# Mutating a nanobody against a MutT/nudix family protein

The target is a MutT/nudix family protein from Mesobacillus.

Target sequence: MNFDTIIEDPLQANVERTIERVAIRAIIMVNNRILLIQSSRGDFKFPGGGLEENESHEECLIREVREETGYIHCIVNDKVGTVTEKKMDEYINNALFQMTSHYYLCDLATDEKQPYNWLGTKLN

Starting nanobody binder, numbered sequentially along the chain: QVQLVESGGGLVQPGGSLRLSCAASGIDISTSAAGWYRQAPGKQRELVARSGVRSPNIYADSVKGRFTISRDNDKSTVYLQMNSLKPEDTAVYYCNIVPFNPGKGSNLRSWGQGTQVTVSS

Computed backbone of the complex, before any changes:
Amino acid sequence: MNFDTIIEDPLQANVERTIERVAIRAIIMVNNRILLIQSSRGDFKFPGGGLEENESHEECLIREVREETGYIHCIVNDKVGTVTEKKMDEYINNALFQMTSHYYLCDLATDEKQPYNWLGTKLN
Amino acid sequence: QVQLVESGGGLVQPGGSLRLSCAASGIDISTSAAGWYRQAPGKQRELVARSGVRSPNIYADSVKGRFTISRDNDKSTVYLQMNSLKPEDTAVYYCNIVPFNPGKGSNLRSWGQGTQVTVSS
Repeated sequence: MNFDTIIEDPLQANVERTIERVAIRAIIMVNNRILLIQSSRGDFKFPGGGLEENESHEECLIREVREETGYIHCIVNDKVGTVTEKKMDEYINNALFQMTSHYYLCDLATDEKQPYNWLGTKLN
Repeated sequence: QVQLVESGGGLVQPGGSLRLSCAASGIDISTSAAGWYRQAPGKQRELVARSGVRSPNIYADSVKGRFTISRDNDKSTVYLQMNSLKPEDTAVYYCNIVPFNPGKGSNLRSWGQGTQVTVSS
């Protein structure tokens, strides 16, 4: 299974600047359930987050899964798709905001977790 | 050092069966993800089947119901049982093992050399 989806608003003005962000997301099965995190707004999303400078997708996923769920034994498997969202930025005039989210199948080697509040918080 | 040795390929008629084996040394496969990939001439390598540690097995749509991935952790071996083989299954089949690598934030991936499967009348 593989997907490559683009979601974009119609462009209404000249684009003078592009703001690019990359996010990496994990699809993890635990006891035949998909592991999700709940945002502060109540929405559920896949564990993951923004790619940092000098970080591979695998490194990002292992870091984000540890920070958001506490699981420390994440195995990053196959990439299964991307979602690219393009819209005009809310704050910077004539700027296109582009978020590309890469999705990977992941597995947990063990149930071992670090303490919940050690590296960060799970979104609520 | 991780070493992977695939075996069990060969020439078979359509409708036939083969069992591929991937013997792994230097690694604990009980905590590793394992998979079989294939590459036909002129095509890109594709996932055939994956056996997770805690996740369910995953199969390419083209092989569901015909192929079964399994493992024997005591023998450090991953298997691919291939039934009802079709000419479209002709490819070099590769074993892939992905062990857990704590603390560094990246996984070390290992590949075998491949075993040829040919399905022809």

All structures and binding effects described here are predicted by computation, not measured.

## Round 1: V53->Y + I58->V

Both mutations lie in the binder's CDR2 loop, whose contacts are unknown because the starting design cannot be placed reliably on the target. The pair is predicted to make the binder bind worse. The variant's placement is also uncertain, so no contact explains the loss. The starting design remains the current lead.

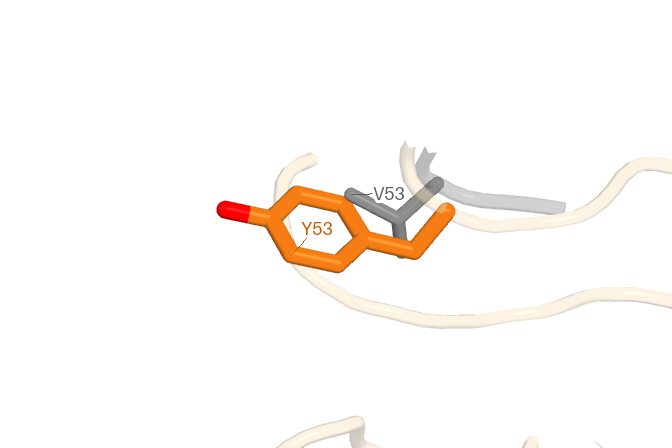
V53->Y, with the old binder laid onto the new pose, the old side chain gray and the new one orange; target residues, blue elsewhere, are too distant to draw. Here and below, any dashes link polar atoms that lie close in one sampled model; the discussion ignores those that don't recur across predictions.

## Round 2: N107->Y

Binder N107, in CDR3, likewise has no assignable partner. In the prediction, N107->Y probably leaves the binder holding the target more tightly. The tyrosine makes no lasting contact with the target, so the cause is unclear. This variant becomes the current lead.

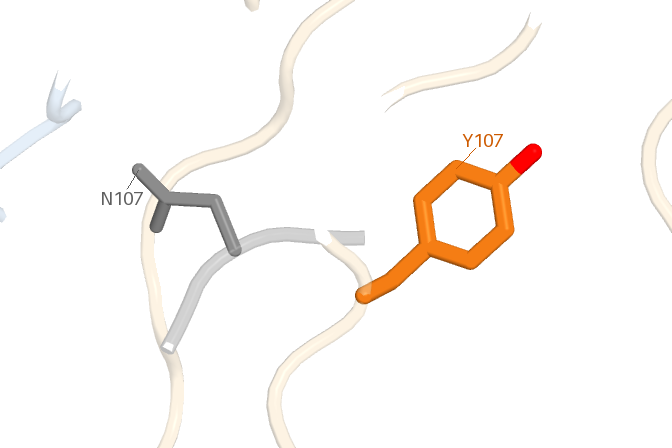
N107->Y, with the old binder laid onto the new pose and no target residue near enough to draw.

## Round 3: R54->L

Binder R54, in CDR2, lies against target L108, T110 and D111. It forms a salt bridge with D111, and its backbone hydrogen-bonds to target D107. In the modelled complex, R54->L enhances affinity, and it is kept.

Leucine preserves the packing and the backbone bond, while neighbouring binder S55 gains a hydrogen bond to the backbone of target M29 and packing against target D107. The salt bridge appears dispensable, and a more compact side chain may let the loop settle better.

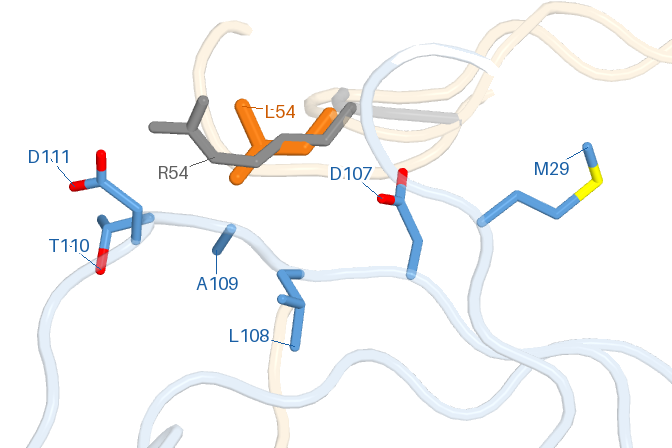
R54->L beside target M29 and D107 through D111.

## Round 4: L54->F + I58->E

Binder L54 rests on target L108, T110 and D111, while binder I58 only grazes target L105. The computed binding outlook for the pair is strongly negative, and the current lead stands.

The variant has no dependable placement. The ring may be too bulky, or the new charge unwelcome, but the two effects cannot be separated.

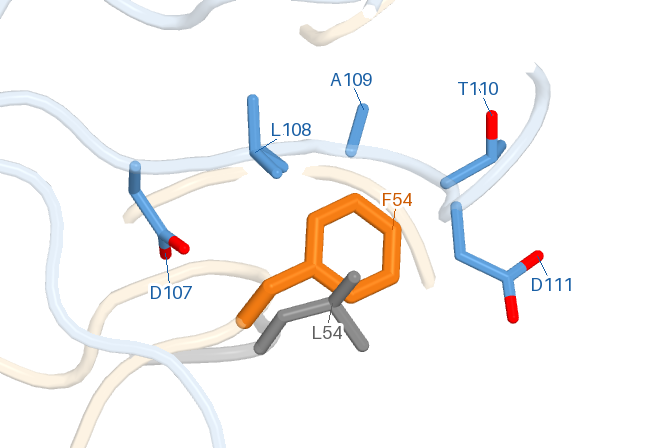
L54->F, laid onto the earlier pose, beside target D107 through D111.

## Round 5: N101->D + Y107->N

In the current lead's CDR3, N101 touches target I62 and shares a backbone hydrogen bond with target C74. Binder Y107 now lies against target E58 and bonds to the backbone of target V76. If both mutations are made, the binder is expected to bind better, and both are carried forward.

Binder D101 holds no stable contact, but the restored N107 packs against target E58 and I75. It hydrogen-bonds to the backbones of target C74 and V76, and through its own backbone to E58. Binder F100 trades target A109 for I62. A small amide suits exposed backbone, yet tyrosine was preferred in round 2, so any advantage of asparagine may depend on the surrounding mutations.

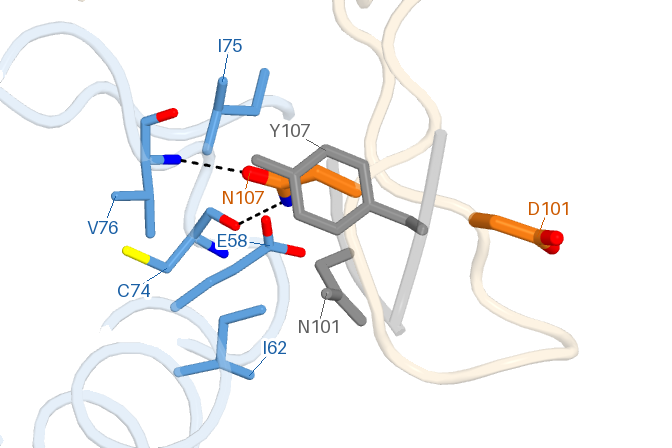
Y107->N + N101->D, with the old binder laid onto the new pose, near target E58, I62 and C74 through V76.

## Round 6: V53->K + Y59->F

Binder V53 touches target A109 and bonds through its backbone to target D107, while binder Y59 has no consistent partner. The pair is predicted to make binding far worse and is dropped.

K53 still reaches target A109 but loses the backbone bond. In CDR3, F100 gains target I72, N107 loses its hold on target I75 and V76, and R109 loses its salt bridge to target E58. The disturbance seems to spread between loops.

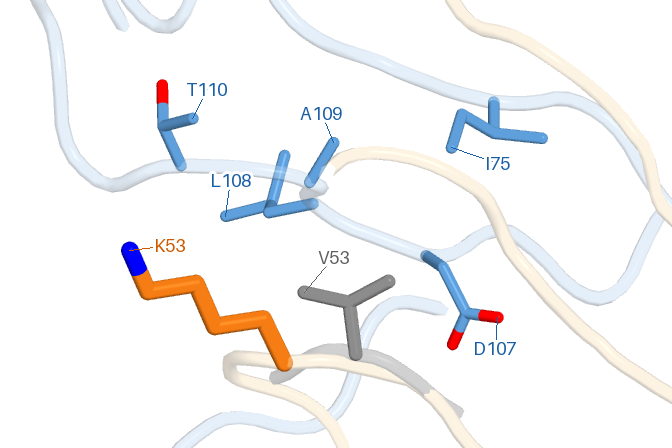
V53->K near target I75 and D107 through T110.

## Round 7: R50->H + S55->N

In CDR2, binder R50 hydrogen-bonds to target N77 and forms a salt bridge with target D78. Binder S55 bonds to target D107 and the backbones of target M29 and C106. These mutations probably leave the modelled binder bound much less tightly, and neither is kept.

No reliable arrangement of the complex emerges. Histidine is shorter than arginine and mostly uncharged, and asparagine is larger than serine, so either could upset this polar network.

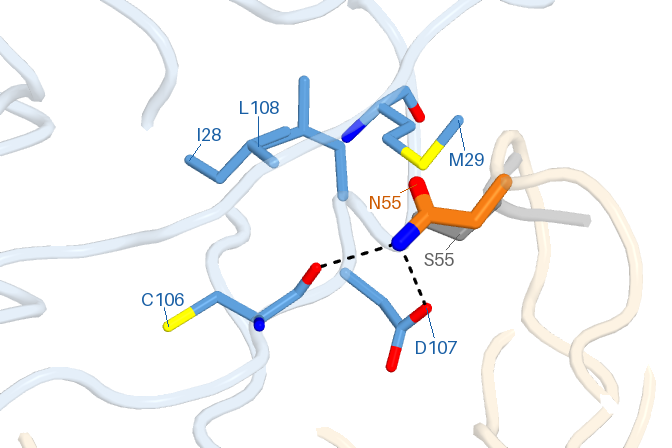
S55->N among target I28, M29 and C106 through L108.

## Round 8: F100->T

Binder F100, in CDR3, sits against target I62 and H73. For the computed complex, F100->T is an affinity-reducing change, so phenylalanine stays.

Threonine touches target H73 and A109 but misses I62. Binder L54 gains a backbone bond to target L108, while binder A33 leaves target I75 and binder N107 loses its bonds to target E58 and C74. Threonine is probably too short to cover the nonpolar surface at I62.

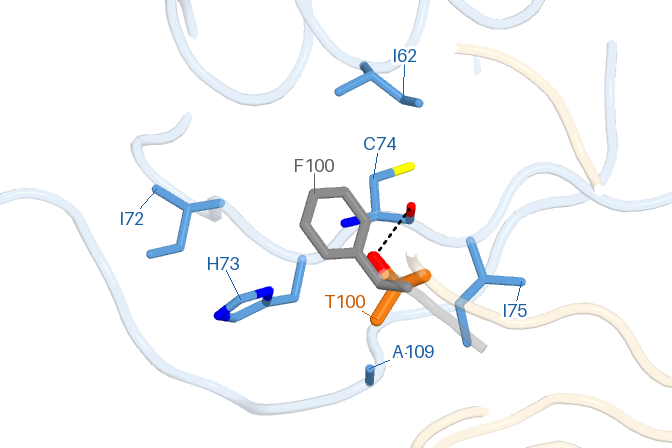
F100->T near target I62, I72 through I75 and A109.

## Round 9: V53->K

Binder V53, which contacts target A109 and D107, now changes alone. The predicted binding outlook is strongly negative, and valine is retained.

Lysine keeps both contacts, so they do not explain the result. One possibility is the cost of stripping water from a charged side chain. This mutation could by itself account for the loss in round 6.

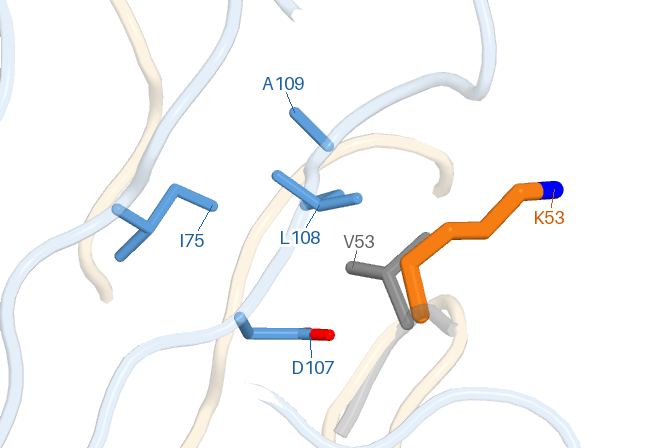
V53->K beside target I75 and D107 through A109.

## Round 10: S32->I + I58->E

Binder S32, in CDR1, brushes target I75, and binder I58 is in marginal contact with target L105. If both are replaced, the binder is expected to bind far worse. The current lead is unchanged.

The variant cannot be positioned with confidence. I58->E also appeared in round 4, which makes it a suspect, but neither round isolates it.

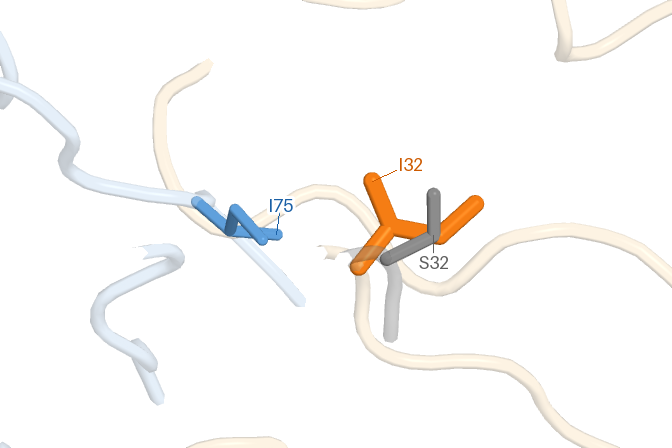
S32->I, laid onto the earlier pose, beside target I75.

## Round 11: A33->S + P99->A

Binder A33, in CDR1, packs against target I75, which binder P99 in CDR3 only skims. The pair is predicted to improve binding and joins the current lead.

S33 keeps the packing and adds a hydrogen bond to target N77, while A99 remains peripheral. The added hydroxyl is a plausible cause, although removing proline may also relax CDR3.

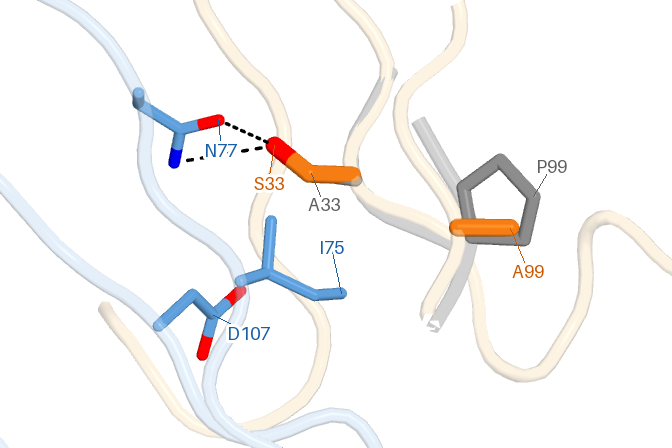
A33->S + P99->A near target I75, N77 and D107.

## Round 12: V98->G + N107->D

Binder V98 and N107 both lean on target I75, and N107 also bonds to target E58, C74 and V76. By prediction, the pair probably leaves binding much weaker, and it is rejected.

Both new residues make only glancing contact, and binder R109 loses its salt bridge to target E58. Glycine removes a nonpolar side chain. Aspartate lacks the amide's hydrogen-bond donor and may be repelled by E58. Either could drive the loss.

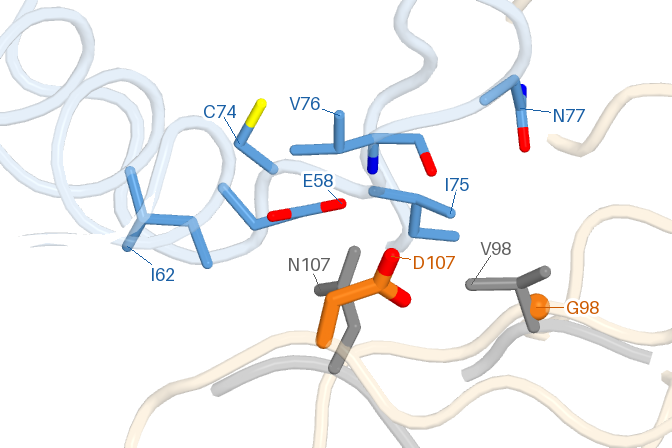
N107->D + V98->G facing target E58, I62 and C74 through N77.

## Round 13: F100->W

Binder F100 still spans target I62 and H73. In the modelled complex, F100->W is roughly affinity-neutral, and the current lead keeps phenylalanine.

Tryptophan covers the same residues, though binder S33 no longer packs against target I75. Either aromatic ring seems able to provide the reach that threonine lacks.

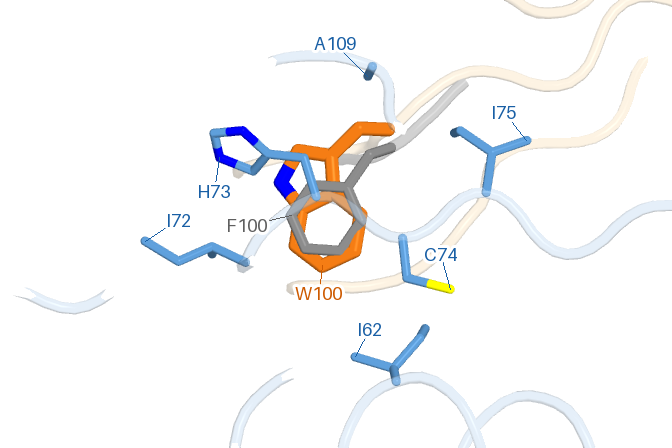
F100->W near target I62, I72 through I75 and A109.

## Round 14: L54->E

Binder L54 lies on target L108, T110 and D111, with its backbone bonded to target D107. The computed binding outlook for L54->E is strongly negative, so leucine stays.

The variant finds no convincing position on the target. Since this site accommodates both arginine and leucine, repulsion from the acidic target residues D107 and D111 is a likely cause.

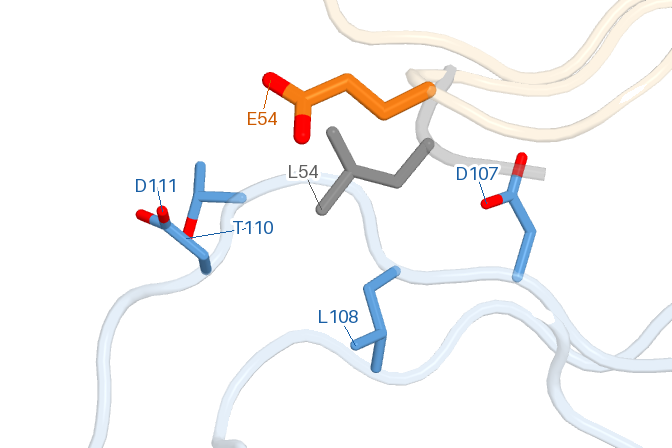
L54->E, laid onto the earlier pose, beside target D107, L108, T110 and D111.

## Round 15: R50->H + F100->M

Binder R50 touches target N77 and pairs with target D78, while binder F100 covers target I62 and H73. If both mutations are made, the binder is predicted to bind worse, and neither is adopted.

H50 still touches N77 and bonds to target D107, but the salt bridge is gone. M100 contacts target H73 and C74 and, like threonine, misses I62. Binder V53 and L54 lose their backbone bonds to target D107. New contacts, including a bond from binder S33 to D107, apparently do not compensate.

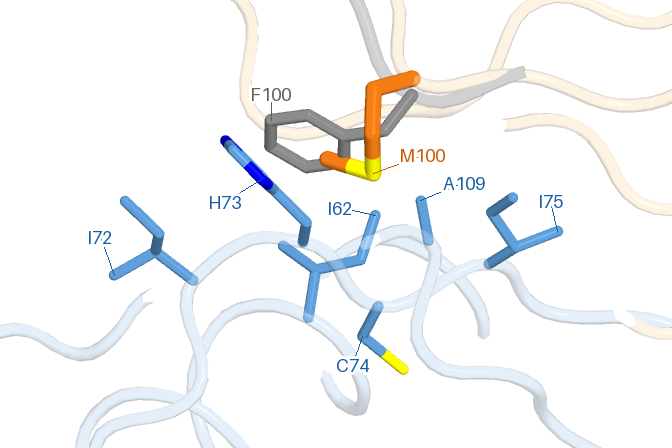
F100->M near target I62, I72 through I75 and A109.

## The resulting design: A33->S + R54->L + P99->A + N101->D

The best design is the lead from round 11. It has a confidently modelled interface and is predicted to bind far better than the start.

Final sequence: QVQLVESGGGLVQPGGSLRLSCAASGIDISTSSAGWYRQAPGKQRELVARSGVLSPNIYADSVKGRFTISRDNDKSTVYLQMNSLKPEDTAVYYCNIVAFDPGKGSNLRSWGQGTQVTVSS

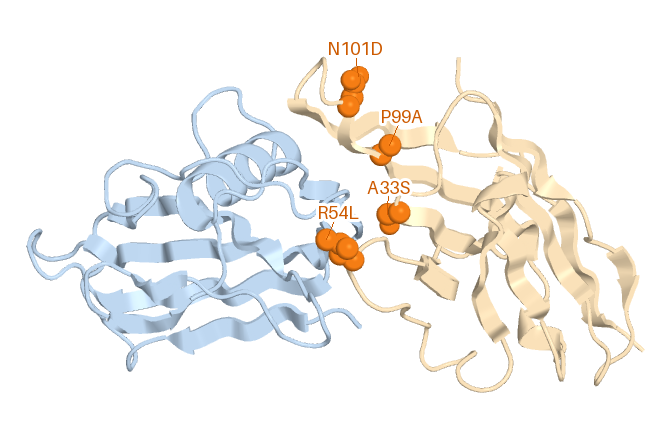
The whole final complex, with the target pale blue, the binder pale orange and the side chains that differ from the start as orange spheres.

## What this target wants from a binder

The predictions favor a binder that grips two stretches of the target. Along target H73 to D78, binder S33, V98 and N107 gather around I75. The amide of N107 bonds to target backbone, and the small hydroxyl side chain of S33 reaches target N77. Binder position 100 does best with an aromatic ring spanning target I62 and H73. Polar contacts flank this patch: binder R50 and framework Y37 engage target D78, and binder R109 pairs with target E58.

Along target C106 to D111 and nearby M29, the predictions favor compact, uncharged CDR2 residues. Binder V53, L54 and P56 supply packing, while S55 and the loop's backbone hydrogen-bond to target D107.

They disfavor lysine at binder position 53, glutamate at 54 and threonine at 100. Glutamate at 58, histidine at 50, asparagine at 55, glycine at 98 and aspartate at 107 also warrant caution, though the evidence against them comes only from paired mutations.